# Side-chain swaps in a minibinder against Caveolin

The target was Caveolin: MILRELNHTYYRPVDIVVVREYQDIMYEPKGVHSFSCLAKAKNYFGKREVLEVVDYEATRTTRIYLQG

The starting binder had 84 residues: MRERYERLIEELKRLIEEFQEAFYSASPEDPELRRVIRFRILVSSLLLANAEGALAAGDASNLDAFERIYRRRRGVLEEVRRRL

Predicted starting complex, target first:
Amino acid sequence: MILRELNHTYYRPVDIVVVREYQDIMYEPKGVHSFSCLAKAKNYFGKREVLEVVDYEATRTTRIYLQG
Amino acid sequence: MRERYERLIEELKRLIEEFQEAFYSASPEDPELRRVIRFRILVSSLLLANAEGALAAGDASNLDAFERIYRRRRGVLEEVRRRL
């Protein structure tokens, strides 16, 4: 599914990690992209495939790994 | 708190090594499994770095979450092994 289609908590900050694959190696060339909410992340990365969603309840943030 | 972090970091290093072994055991005829394993090596390495940074900063706020994520990824390794 793509990030635009993700139905998850809208009101928490999100950290986006875009991962890429080159010659059987996966890496994250641009590090972490932080947004105040999921809606803003969708504006930038809405068409990217979602690989994993991880919730950090103590800090009320969500980390989302996307296919680059 | 320091002892929990040190145990988690050791366990994450072992988890990464076990995923690497699984990658080399995976059939070239199952490219989706090999891709899953490469992704798991990456995200486990990132969790390890996060745990190491948090320990160095004396920040235990996400330790419970780190341990929960580790346990989930240990479960993913078991699933990967069943497909080998």

Every structure and binding outcome here came from prediction, and none from measurement.

## Trial 1: R38L/N50I

On binder helix 2, R38 formed salt bridges with target E21 and D24, while N50 only grazed target R63. The model said R38L/N50I weakened the interface. The variant could not be placed reliably, perhaps because leucine cannot pair with acidic side chains. The starting design remained the parent sequence, the best so far.

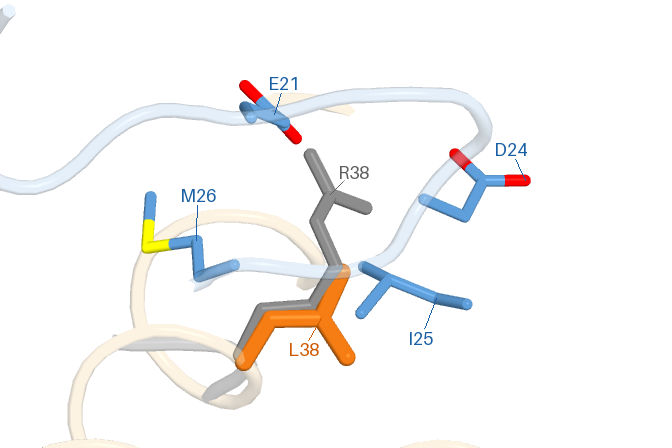
R38L overlaid on the parent pose near target E21 and D24, with the old side chain gray, the new one orange and target residues blue. Throughout, dashed lines are the polar contacts of just the one model drawn; the discussion ignores those that don't recur across predictions.

## Trial 2: L42M/L46K

Binder L42, on helix 2, rested against target V19, M26 and Y27, and binder L46 brushed target E28 and Y65. Together, L42M/L46K tended to worsen predicted binding and were dropped. No dependable complex emerged. Methionine may have fitted the hydrophobic patch less well, or lysine may have suited its surroundings poorly.

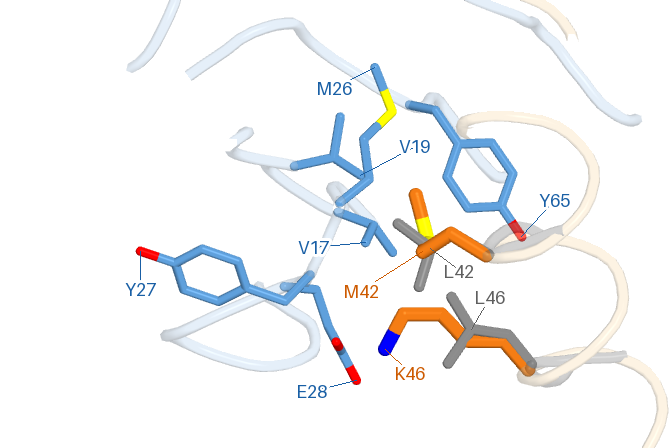
L42M/L46K overlaid on the parent pose near target V19, M26, Y27, E28 and Y65.

## Trial 3: R38L/V43K

Binder R38 paired with target E21 and D24, and V43, on the same helix, leaned on target Y65. R38L/V43K was a predicted regression from the parent sequence, which stayed. The binding geometry became uncertain. Lost salt bridges or a partly buried lysine could each account for that.

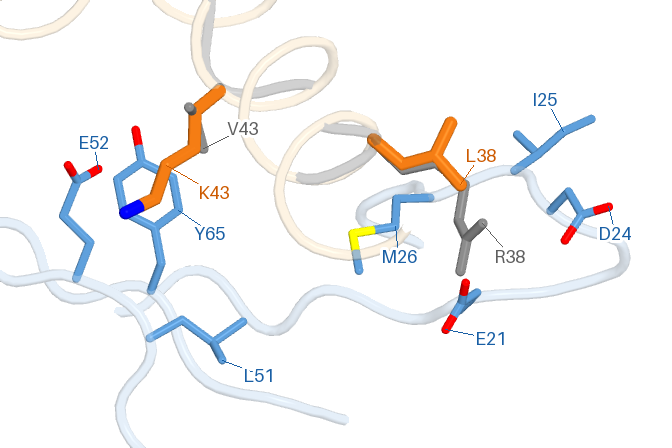
R38L/V43K overlaid on the parent pose near target E21, D24 and Y65.

## Trial 4: R35H

Binder R35, on helix 2, made a salt bridge with target E21 and a hydrogen bond to target Q67. According to the model, R35H weakened the interface, and it was not kept. This swap alone left the binder without a reliable placement. Histidine is shorter and mostly neutral, so arginine's reach or charge probably mattered.

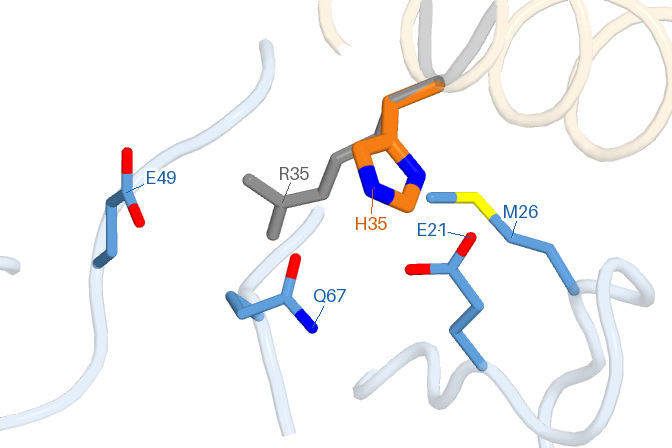
R35H overlaid on the parent pose near target E21 and Q67.

## Trial 5: F39I/I69E

F39 on binder helix 2 nestled among target M26, L51, E52 and Y65, and I69 on helix 3 met target V54 and Y56. Predicted binding worsened with F39I/I69E, so the parent sequence stood. The new contacts were unresolved. Shrinking one hydrophobic side chain and making the other charged plausibly disturbed packing on either helix.

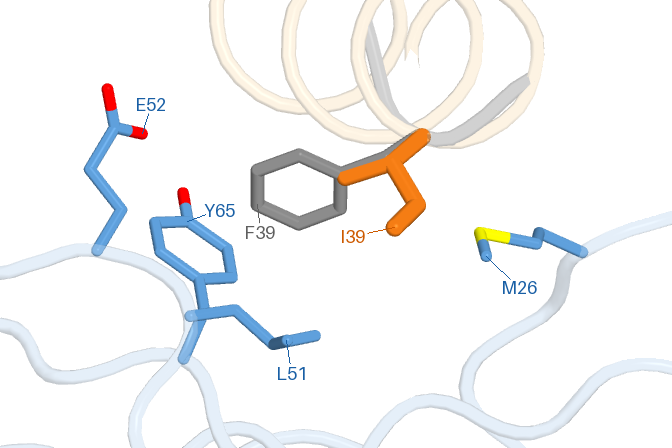
F39I overlaid on the parent pose near target M26, L51, E52 and Y65.

## Trial 6: R73W

Binder R73, on helix 3, formed a salt bridge with target E52. R73W brought essentially no predicted change from the parent sequence and was not adopted. The tryptophan hydrogen-bonded to the same glutamate, suggesting that a neutral donor could stand in for the charge here.

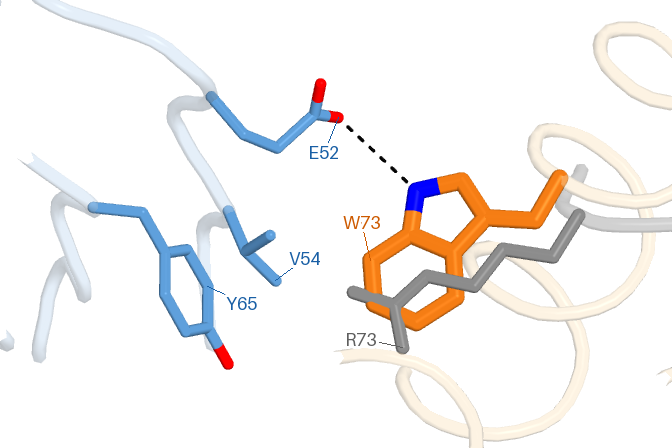
R73W beside target E52, V54 and Y65.

## Trial 7: R35M/R40K

On binder helix 2, R35 engaged target E21 and Q67, while R40 paired with target E52. The model said R35M/R40K weakened the interface, and both arginines stayed. It found no trustworthy arrangement. Methionine removed a charge and lysine kept one with a different geometry, and either change might have been costly.

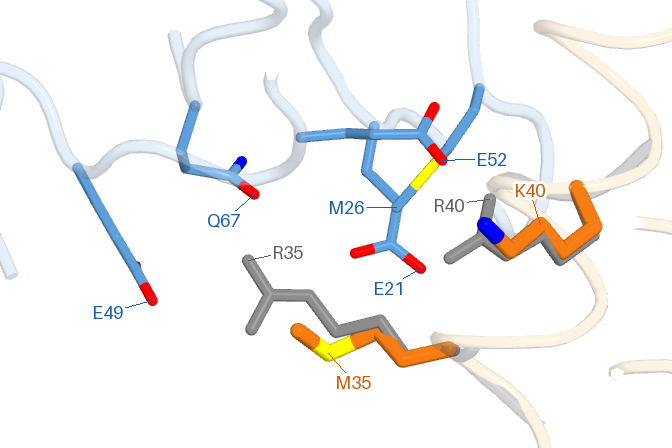
R35M/R40K overlaid on the parent pose near target E21, E52 and Q67.

## Trial 8: L42D/N62T

Binder L42 covered target V19, M26 and Y27. In a binder loop, N62 touched target Y56 and hydrogen-bonded to target T59. L42D/N62T lowered expected binding and was set aside. No clear docking resulted. Burying aspartate against a hydrophobic patch was a likely penalty, although its effect was not separated from the threonine's.

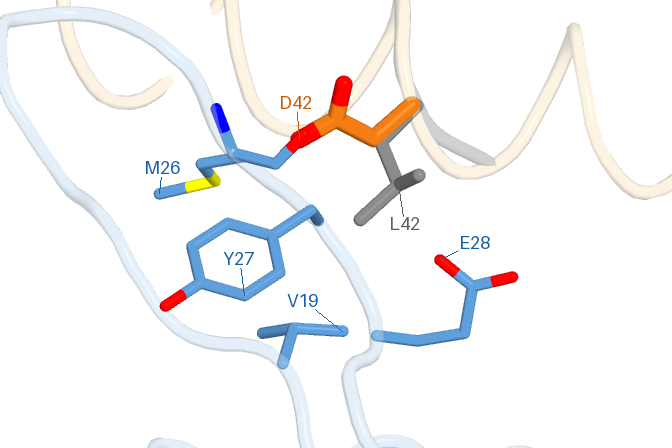
L42D overlaid on the parent pose near target V19, M26, Y27 and E28.

## Trial 9: F39I/R72Q

Binder F39 lay against target M26, L51, E52 and Y65, and R72 on binder helix 3 formed a salt bridge with that same E52. F39I/R72Q fell behind the parent sequence in the prediction and was discarded. Its placement was doubtful. The repeat of F39I cast suspicion on losing the ring, but that swap was never tested alone.

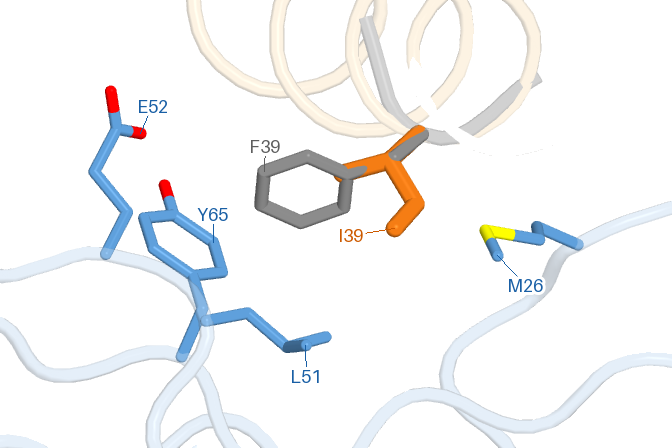
F39I overlaid on the parent pose among target M26, L51, E52 and Y65.

## Trial 10: N62G/R73M

Binder N62 contacted target Y56 and T59, and binder R73 paired with target E52. The modelled interface weakened with N62G/R73M, leaving the parent sequence unchanged. No convincing complex formed. Glycine may have loosened the loop, and methionine could offer the glutamate neither a charge nor a hydrogen-bond donor.

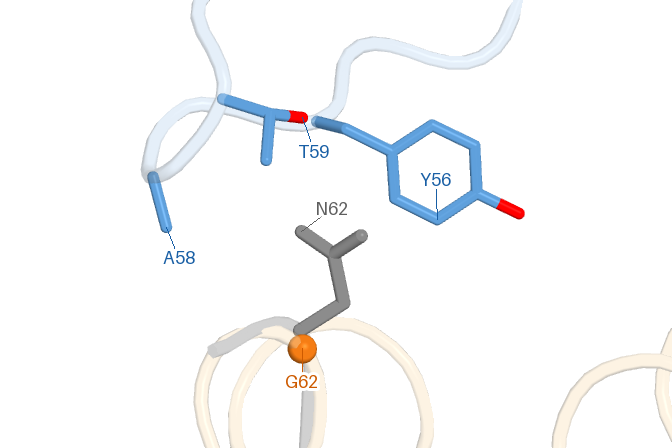
N62G overlaid on the parent pose near target Y56, A58 and T59.

## Trial 11: A65W/R72M

On binder helix 3, A65 sat against target Y56 and R72 paired with target E52. A65W/R72M tended to worsen computed binding and was not carried forward. The model could not settle on a position for it. Crowding by the bulky tryptophan and loss of the salt bridge were both plausible causes.

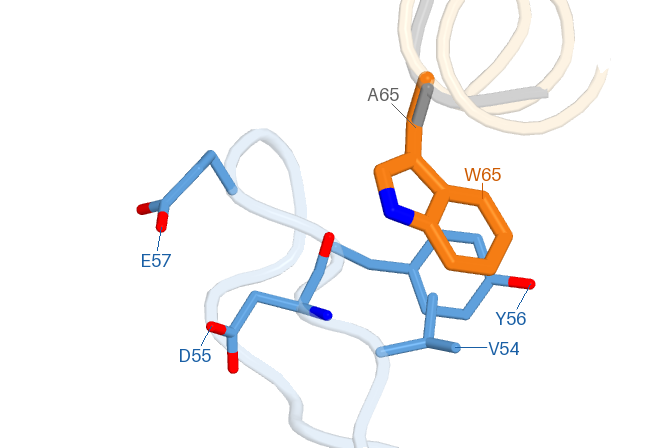
A65W overlaid on the parent pose near target D55, Y56 and E57.

## Trial 12: F39R

The ring of binder F39 lay among target M26, L51, E52 and Y65. F39R was a predicted step back from the parent sequence, so phenylalanine stayed. No reliable contacts could be assigned to the arginine. Despite the nearby glutamate, this largely hydrophobic site apparently accommodated a positive charge poorly.

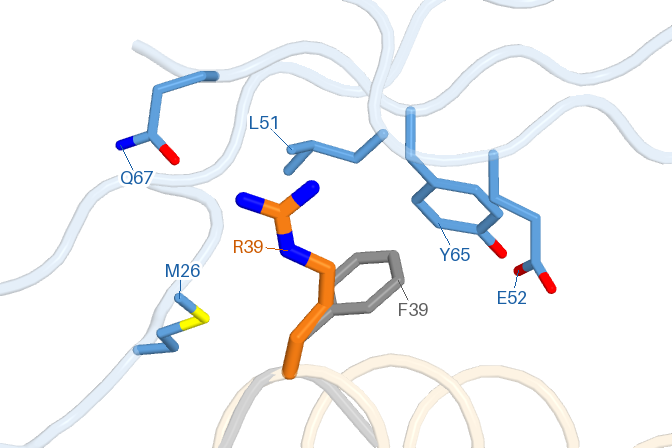
F39R overlaid on the parent pose near target M26, L51, E52 and Y65.

## Trial 13: R40G/R73Y

Binder R40 and R73 reached target E52 from helices 2 and 3, each forming a salt bridge. The model said R40G/R73Y weakened the interface, and the pair was dropped. The resulting arrangement was uncertain. Removing both charges may have left the glutamate poorly matched, and glycine may also have destabilized helix 2.

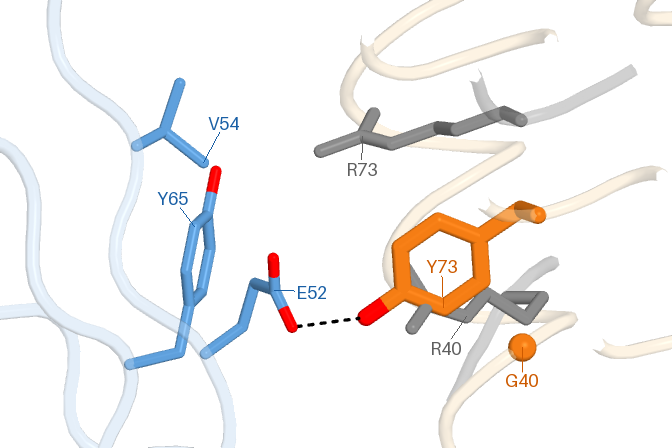
R40G/R73Y with target E52, V54 and Y65.

## Trial 14: R35E/F66N

Binder R35 engaged target E21 and Q67, while F66 on binder helix 3 pressed against target Y56. Predicted binding declined with R35E/F66N, and neither swap was kept. The variant had no well-defined placement. Glutamate could have repelled target E21, and asparagine could have given up useful hydrophobic contact.

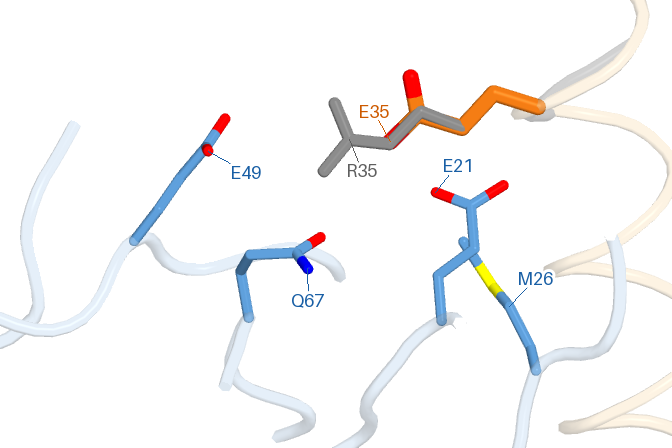
R35E overlaid on the parent pose near target E21, E49 and Q67.

## Trial 15: A65D

Binder A65 offered only a methyl group to target Y56. A65D was a large predicted improvement, and the variant became the parent sequence.

The aspartate kept that contact, touched target E57 and hydrogen-bonded to the backbone of target E57 and A58. Those residues begin a short helix, where exposed backbone NH groups suit a carboxylate, so this capping probably explained the gain. Elsewhere, binder L46 settled against target E28 and binder R72 hydrogen-bonded to the backbone of target V53, while binder N62 lost its packing against target Y56.

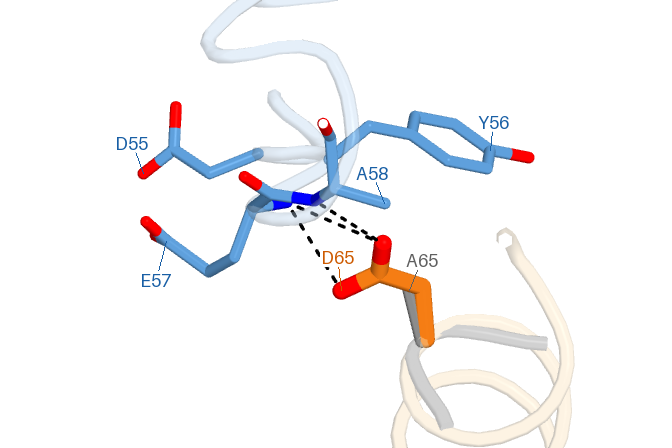
A65D beside target D55, Y56, E57 and A58.

## Trial 16: F39W/D65L

Binder F39 now touched target V19 as well as M26, L51, E52 and Y65, while binder D65 lay against target Y56 and held the backbone of E57 and A58. The model said F39W/D65L greatly weakened the interface, so the parent sequence was retained.

The binder adopted a different pose, with its W39 against target Y27 and Y65 and its L65 against target L6 and H8. Leucine's side chain cannot accept hydrogen bonds, and tryptophan may have been too large for the original site. Either could have driven the shift.

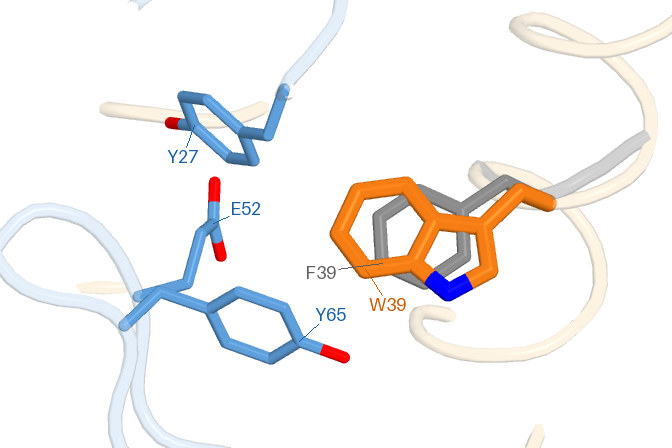
F39W near target Y27, E52 and Y65, with the old binder laid onto the new pose.

## Trial 17: L46D/N50R

On binder helix 2, L46 rested against target E28, and N50 scarcely reached target R63. L46D/N50R improved predicted binding, and both swaps joined A65D in the parent sequence.

Binder D46 formed a salt bridge with target R63 and both touched and hydrogen-bonded to target Y65. Binder R50 hydrogen-bonded to target Y56 and lay along it and target R63, bringing like charges close. Binder N62 gained contacts with target Y56 and T59, while binder D65 lost its packing against target E57 and binder R72 its bond to target V53. The new interactions seemingly outweighed the repulsion and losses, though neither swap could be credited alone.

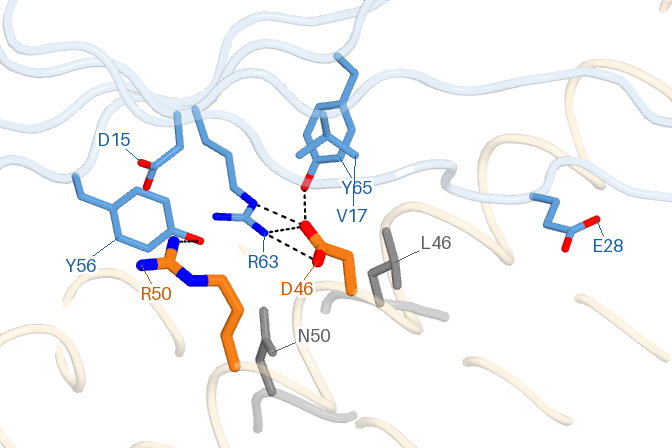
L46D/N50R beside target E28, Y56, R63 and Y65.

## Trial 18: R50M/F66M

Binder R50 hydrogen-bonded to target Y56 and sat beside the positive target R63, and binder F66 also leaned on target Y56. R50M/F66M was a predicted improvement on the parent sequence and was carried forward.

Binder M50 still lay against target Y56 and R63, without the hydrogen bond or the like-charge encounter. Binder M66 only skimmed target Y56, and binder R35 lost packing against target E21 but kept its salt bridge. Relief of repulsion was a plausible reason, but the swaps were not separated, and the contacts showed no obvious benefit from F66M.

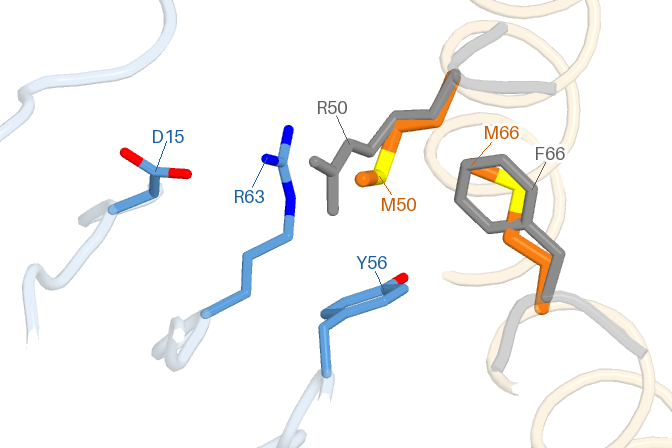
R50M/F66M beside target D15, Y56 and R63.

## What the target wants from a binder

The best design came from trial 18. It carried L46D/N50M/A65D/F66M, ranked far above the start and had a confidently predicted interface.

Its sequence was: MRERYERLIEELKRLIEEFQEAFYSASPEDPELRRVIRFRILVSSDLLAMAEGALAAGDASNLDDMERIYRRRRGVLEEVRRRL

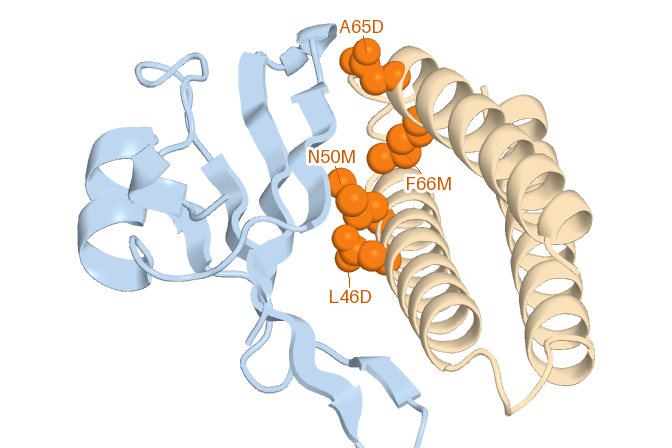
The whole final complex, with the target pale blue, the binder pale orange and side chains that differ from the start as orange spheres.

On binder helix 2, the predictions favored a hydrophobic center with charged edges. Binder F39, L42 and V43 together covered target V19, M26, Y27, L51 and Y65. Arginines at binder positions 35, 38 and 40 met the acidic target residues E21, D24 and E52. Farther along, the preferred combination was aspartate at binder position 46, engaging target R63 and Y65 despite the nearby E28, and an uncharged methionine at position 50 against target Y56 and R63.

On helix 3, the clearest predicted gain from a single swap came from aspartate at binder position 65, accepting hydrogen bonds from the target backbone at E57 and A58. Binder I69 and the loop residue N62 flanked target Y56, and binder R68 bonded to the backbone of target D55. Binder position 73 tolerated either arginine or tryptophan as a partner for target E52, and position 66 did not need a ring in the final combination.

The predictions argued against histidine at binder position 35 and arginine at 39. With less certainty, because the swaps came in pairs, they also disfavored charges at binder positions 42, 43 and 69, resizing F39, large hydrophobic side chains at 65, and removing the arginines of helix 2 that faced the target's acids.